User: The target is the tail terminator from Pseudonocardiaceae.

Target sequence: MPVSLEPLVFPDVEQAVAEFLRARPELSGVPVGSSVPPGFDGTQRAVVLTRLGGVYLDDDRLDNAEVRLDSYGPDKTAAHAVALAVRGVLPLLGVSGGTVFPDVTELQGPCFVLDRRHSDANRYVMRYRFAAQVVSRSA

Starting binder sequence: SLRIADKVEVSEEQAEDFIRLLRRRGSPEERAPIDDGLEVLAAGVTRQGNLFAALRDSDGNYYIARLRQ

A model of the two together, with the target as the first chain:
């Protein structure tokens, strides 16, 4: 590996994964983003991605990001259906938003947890690890 | 027979890094190329079982692609 003074460019994993999910017909009409949609009162379907951490693996040039996915719906059954749709399509992620994802690993499947911050909204929480390729700026 | 499911144009450096990743972490794939006009620089299966390739077109542009059977 050549010695380079160019900075590494880390992908915005939340944005890239959200873009992939927003393009999925299985999630048609479901807002997907890094925060709840405008005017959210806990009665709507939605998917929210929150990066919890992870590590950069320099030898592989991979950002190994751990992300929480919150799936909402107007009732428990609806929230579960949103989570299952997300779970079903995430293994198809390979390239999104110009970012390459060699591997996507489920760390925790759907777990029901009312969202007290949003009027006890029905929510299923999942955790995933997204391995995203890191590039240098001159690339 | 393998076909491209997703593809993104990348720099030569990014393609070389990805080839190195496949060699370190993956298993090589020796199936014949399946797309006209794209040279397969390397192909392999990642640790999660995902099939990827680094490709180059006749104009010298580089790509990373997810493949499917």
């Amino acid at each position: 590996m050549p010695v380079s003074l160019e900075p590494l460019v880390f992908p915005d994993v939340e944005q890239a994964v959200a873009e992939f999910l927003r393009a999925r017909p299985e999630l048609s009409g479901v807002p997907v983003g890094s925060s709840v949609p405008p005017g959210f009162d806990g009665t709507q379907r939605a998917v929210v991605l929150t990066r919890l951490g992870g590590v950069y693996l320099d030898d592989d040039r991979l950002d190994n990001a751990e992300v929480r996915l919150d799936s909402y719906g107007p009732d428990k059954t609806a929230a579960h259906a949103v989570a299952l749709a997300v779970r079903g399509v995430l293994p198809l992620l390979g390239v999104s938003g110009g970012t390459v994802f060699p591997d996507v690993t489920e760390l925790q499947g759907p777990c029901f947890v009312l969202d007290r911050r949003h009027s006890d909204a029905n929510r299923y929480v999942m955790r995933y690890r997204f391995a995203a390729q890191v590039v240098s700026r001159s690339a | 027979s393998l076909r491209i499911a997703d593809k993104v144009e990348v720099s030569e450096e990014q393609a070389e890094d990805f080839i190195r990743l496949l060699r370190r972490r993956g298993s090589p794939e020796e199936r014949a190329p399946i797309d006209d006009g794209l040279e397969v620089l390397a192909a392999g299966v990642t640790r999660q079982g995902n099939l990827f390739a680094a490709l180059r077109d006749s104009d010298g542009n580089y790509y990373i692609a997810r493949l499917r059977q």

Every structure and binding outcome here comes from computation, not experiment.

What does the replacement R47N do in the binder?

Reply: Predicted binding is essentially unchanged. Arginine and asparagine at this loop position both only graze the target's D103, so there is little to lose. The starting design remains the running best.

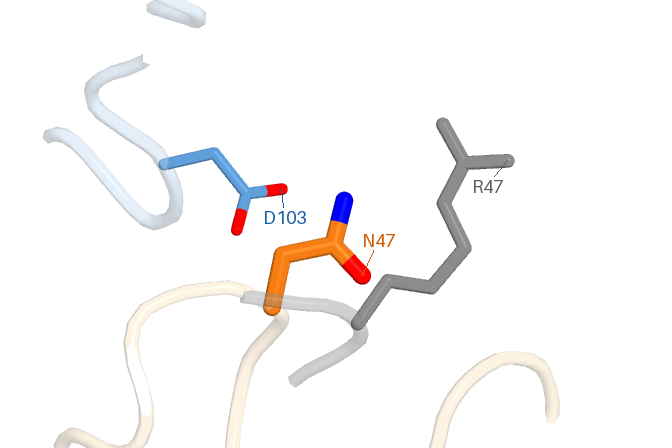
R47N beside the target's D103, with the old side chain gray, the new one orange and target residues blue. Each close-up shows one of several predicted models, with close polar atoms joined by dashes; the discussion ignores those that don't recur across predictions.

User: What about D6E/R24Q/F52Y?

Reply: It underperforms badly in silico and is dropped. Beforehand, the binder's D6 touches the target's V95, R24 forms a salt bridge with D60, and F52 rests on G94 and P102. Afterwards no reliable complex is predicted, and the blame cannot be assigned to any one replacement.

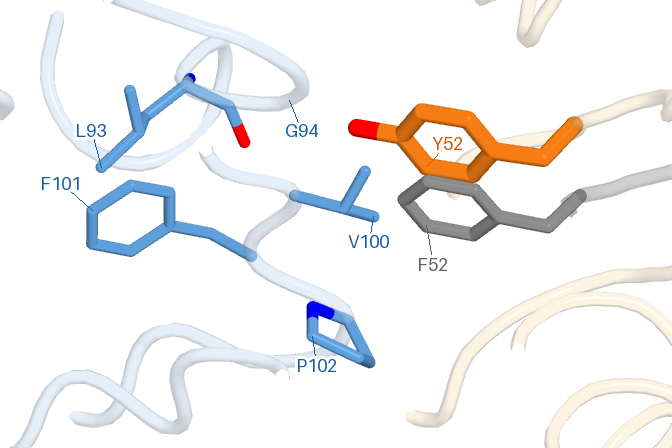
F52Y with the target's L93, G94, V100, F101 and P102.

User: And F52V alone?

Reply: It is predicted to impair binding severely, so F52 stays. The binder no longer finds a dependable placement. Valine is probably too short to reach from its strand and cover the target's G94 and P102 as the ring does.

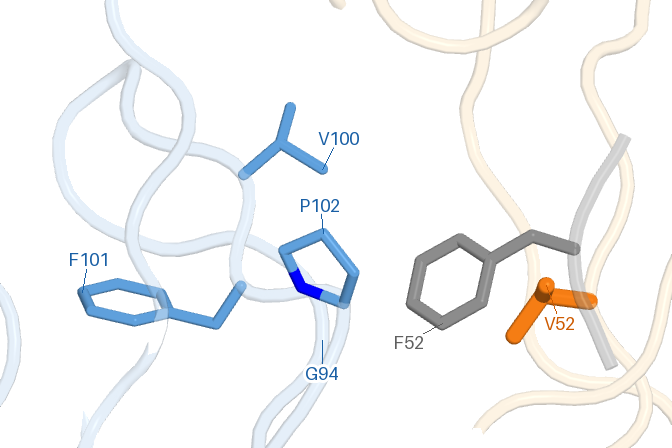
F52V with the target's G94, V100, F101 and P102.

User: How does R24K fare?

Reply: It is about level by the score and is not adopted. Lysine keeps the salt bridge from the binder's first helix to the target's D60, suggesting that either positive side chain serves.

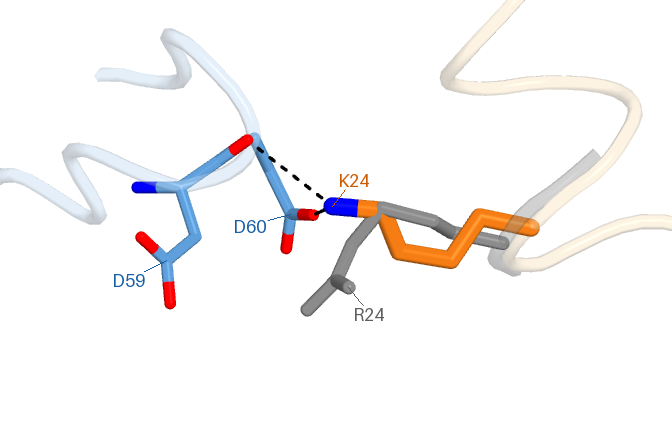
R24K near the target's D59 and D60.

User: What happens with F18D?

Reply: Predicted binding is sharply reduced, and F18 is retained. Its ring, on the first helix, lies against the target's V100, P102 and Q133, whereas aspartate yields no trustworthy complex. A small charged group likely suits this largely nonpolar patch poorly.

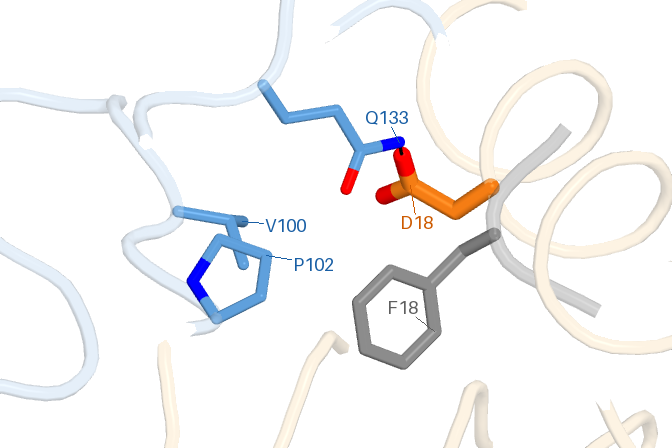
F18D with the target's V100, P102 and Q133.

User: And N50D?

Reply: It is inferior by the score and is discarded. The binder's N50, on the third strand, hydrogen-bonds to the backbone of the target's P102. Aspartate only brushes P91, presumably because it cannot donate a hydrogen to that carbonyl. Closer contact between the binder's R47 and the target's D103 does not compensate.

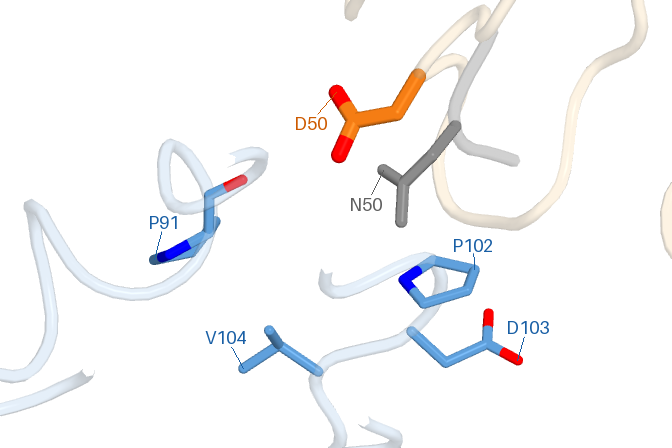
N50D with the target's P91, P102, D103 and V104.

User: What does the next round, D6Q/Q48N, give?

Reply: The pair is predicted to improve binding and becomes the running best. On the first strand, where aspartate merely touches the target's V95, Q6 hydrogen-bonds to the backbone of L92, G94 and V95. In a binder loop, N48 keeps the contacts with the target's D103 and T105 and adds a bond to the V104 backbone. Both amides plausibly help by pairing with exposed main chain, though their shares are unknown.

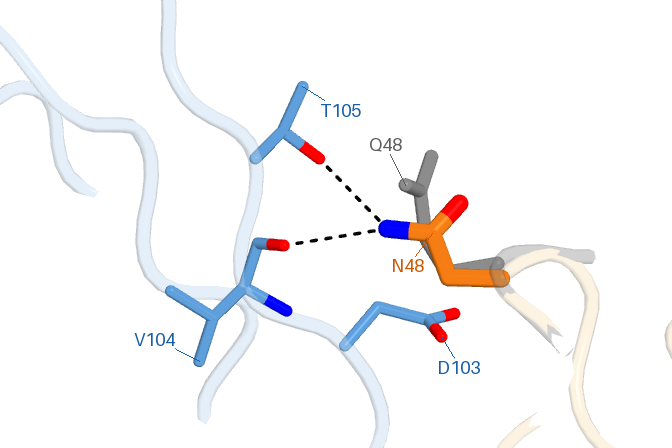
Q48N with the target's D103, V104 and T105.

User: What about D36P/R47E/F52W?

Reply: This outperforms the running best in silico and takes its place. The binder's W52 extends phenylalanine's coverage of the target's G94 and P102 to V95, V100 and F101, and hydrogen-bonds to the P102 backbone. Position 36 stays off the interface, while E47 bonds to the target's D103 through backbone but brings like charges together. Tryptophan is the likeliest contributor, although it is not tested alone.

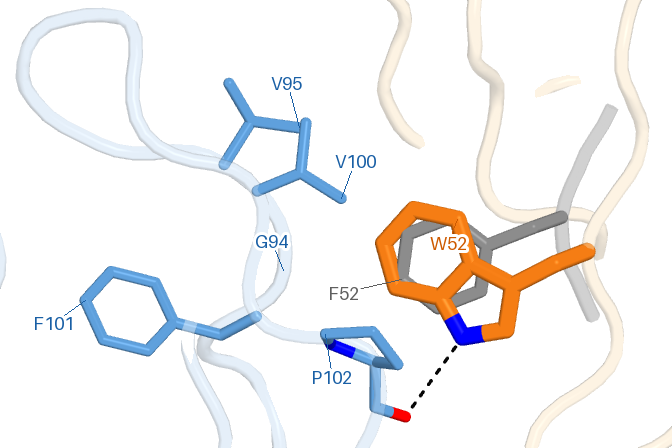
F52W with the target's G94, V95, V100, F101 and P102.

User: And R66K?

Reply: Predicted binding hardly moves, so R66 stays. From the fourth strand, arginine hydrogen-bonds to the backbone of the target's P91 and L93. Lysine does the same and adds L92, so either long, positive donor seems adequate.

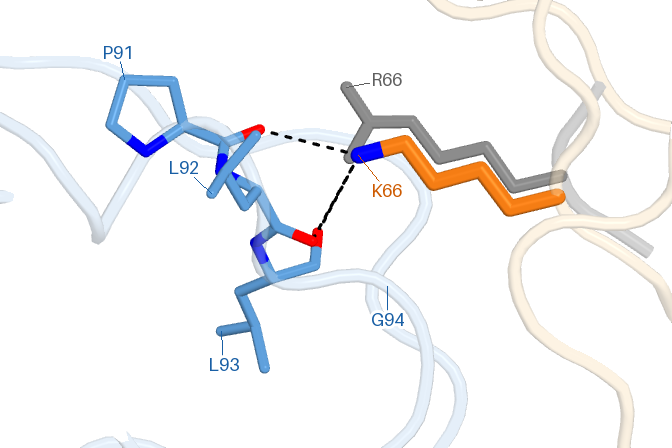
R66K with the target's P91, L92, L93 and G94.

User: How does R24K do on the present running best?

Reply: It performs about equally in silico and is not carried forward. Lysine again preserves the salt bridge to the target's D60.

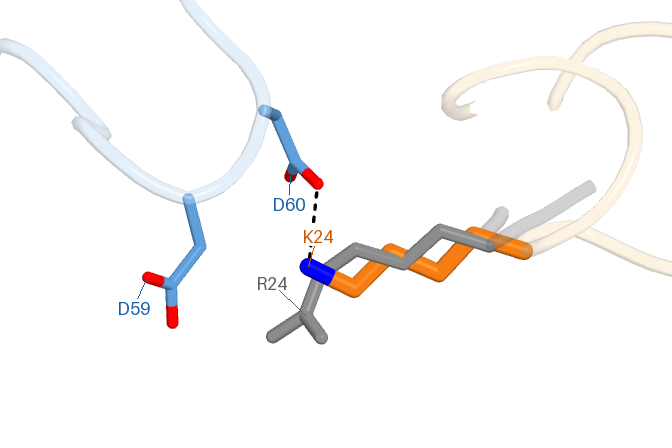
R24K beside the target's D59 and D60.

User: What comes of Q6M/L21R/R25M?

Reply: The set is far inferior by the score and is dropped. M6 touches the target's G94 and V95 but lacks glutamine's hydrogen bonds. On the first helix, R21 keeps leucine's contacts while putting a charge against the target's nonpolar L62 and P102, and M25 gives up the salt bridge to D60. The binder's Q14 also loses hold of the target's Q133. Any of these could contribute.

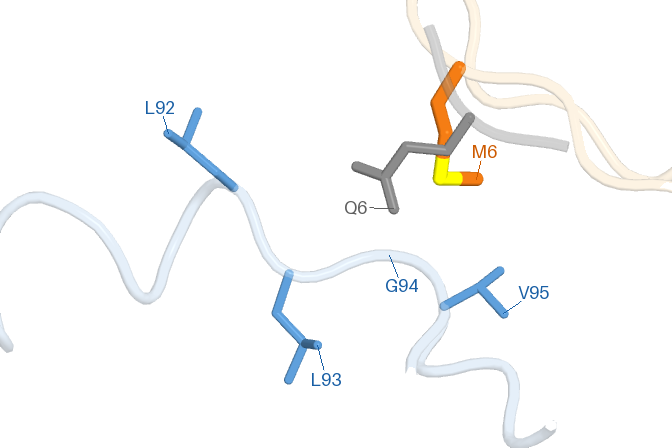
Q6M with the target's L92, L93, G94 and V95.

User: And V8A/R25K/E30P?

Reply: Predicted binding is reduced, and none is kept. The binder's A8 still meets the target's V95, with a smaller side chain, and position 30 makes no lasting contact either way. K25, though positive, fails to hold the target's D60. Arginine's reach may matter here, but this round does not isolate it.

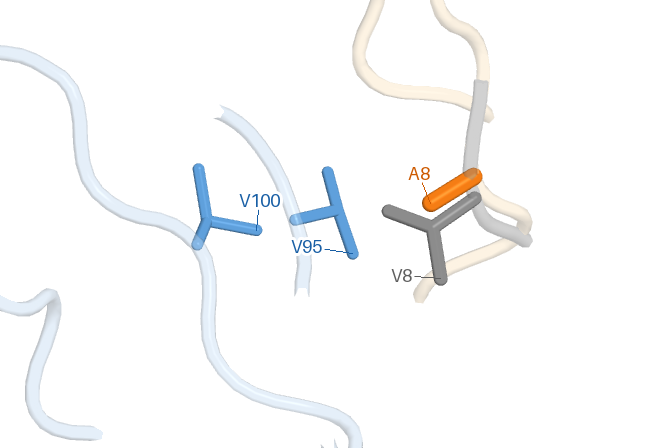
V8A with the target's V95 and V100.

User: What does K7I do?

Reply: It is superior by the score and becomes the running best. Neither side chain makes steady contact with the target. Elsewhere, the binder's T46 trades a bond to the target's P102 backbone for packing against D103, and E47 eases away from that aspartate. The contacts give no clear explanation, though isoleucine's preference for strands might steady the neighboring Q6 and V8.

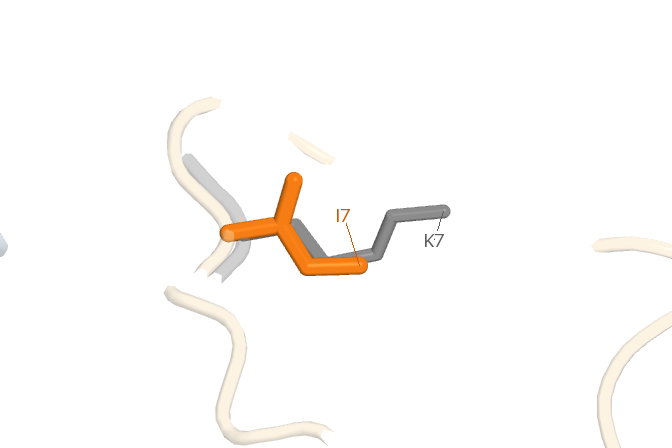
K7I, with no target residue close enough to be drawn.

User: How about L21Y?

Reply: Predicted binding is about the same, so leucine stays. Tyrosine lies against the same target residues, D60, L62 and P102, so the site appears to accept a ring without rewarding it.

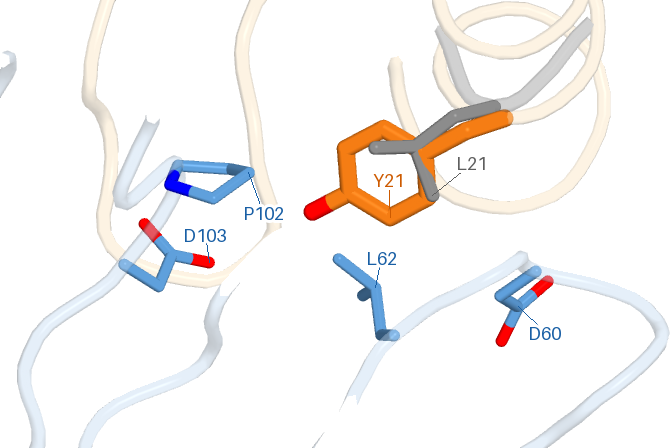
L21Y with the target's D60, L62, P102 and D103.

User: And Q6M by itself?

Reply: It is predicted to impair binding, and Q6 is kept. Methionine contacts the target's G94 and V95 but loses the hydrogen bonds to the L92, G94 and V95 backbone. As the side chains are similar in size, this points to the amide as the useful part.

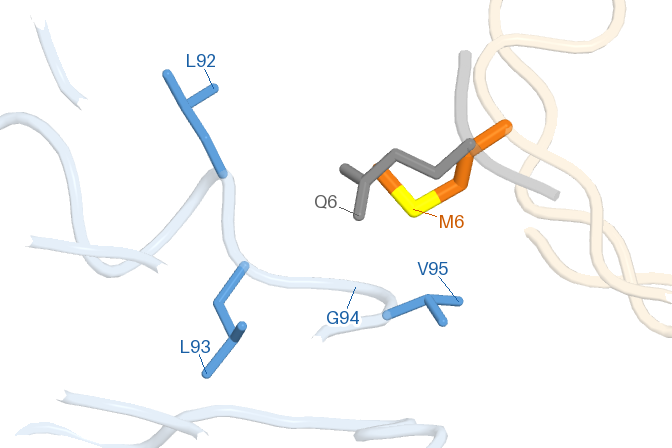
Q6M beside the target's L92, L93, G94 and V95.

User: What about E47D/R66Q?

Reply: The pair underperforms in silico and is set aside. The binder's Q66 only skims the target's L92, L93 and G94, losing arginine's bonds to the P91 and L93 backbone. D47 bonds to the target's D103 through backbone but puts a negative charge close by. Either the lost bonds or repulsion could be responsible, despite a new salt bridge from the binder's R25 to D103.

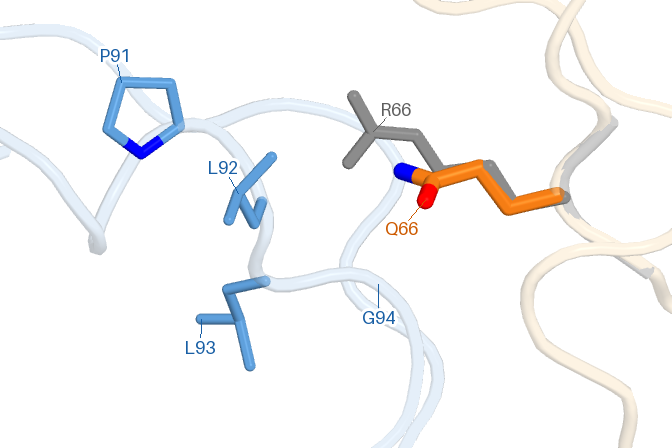
R66Q with the target's P91, L92, L93 and G94.

User: And L21I/R24Q/E47F?

Reply: Predicted binding is greatly reduced, so the running best stands. I21 keeps the target's L62 and P102 but loses D60, and neutral Q24 cannot form the salt bridge to it. F47 settles against the target's D103, while the binder's T46 loses its contacts there. A weaker grip on D60 is a plausible cause, but the effects cannot be separated.

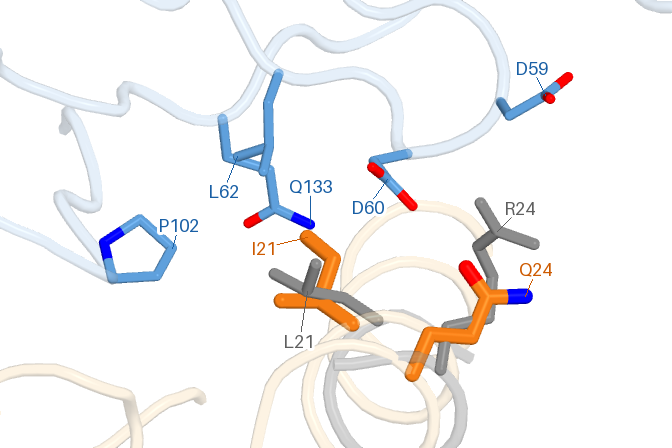
L21I and R24Q with the target's D59, D60, L62, P102 and Q133.

User: What does N48R do?

Reply: It roughly ties by the score, and N48 stays. Arginine loses the hydrogen bonds to the target's V104 and T105, keeps touching D103 and gains a backbone bond to it, perhaps an even trade.

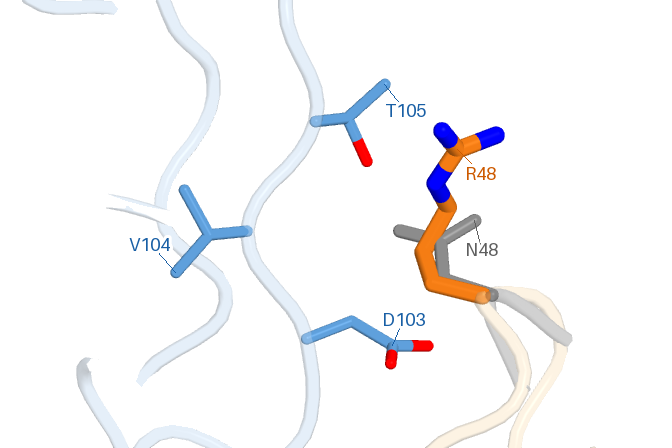
N48R with the target's D103, V104 and T105.

User: Which design is best overall, and what does this target want?

Reply: The best carries D6Q/K7I/D36P/R47E/Q48N/F52W and is far superior to the start by the score, with a confidently modelled interface.

Final binder sequence: SLRIAQIVEVSEEQAEDFIRLLRRRGSPEERAPIDPGLEVLAAGVTENGNLWAALRDSDGNYYIARLRQ

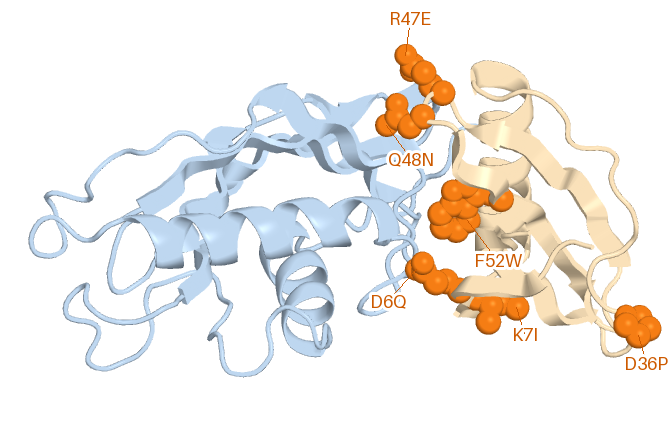
The whole final complex, with the target pale blue, the binder pale orange and side chains that differ from the start as orange spheres.

The predictions favor large aromatic side chains over the target's loop from G94 to P102: phenylalanine at binder position 18 and tryptophan, from a combined replacement, at 52. The binder's V8, L21 and I64 add nonpolar contact, with tyrosine tolerated at 21. Isoleucine is preferred to lysine at 7, although it lies off the interface.

They also favor hydrogen-bond donors facing the target's exposed backbone: glutamine at binder position 6 and arginine or lysine at 66 for the stretch from P91 to V95, and asparagine at 50 for P102. Position 48 accepts asparagine or arginine beside the target's D103.

The target's D60 appears to want positive partners, arginine or lysine at binder position 24 and probably arginine at 25. The binder's Q14 and D17 pair with the target's Q133 and R61, but are never varied.

The clearest things to avoid, by these predictions, are aspartate at binder position 18 or 50, valine at 52 and methionine at 6. Removing the positive charge at 24, 25 or 66 also looks unfavorable, though that evidence comes only from combined replacements.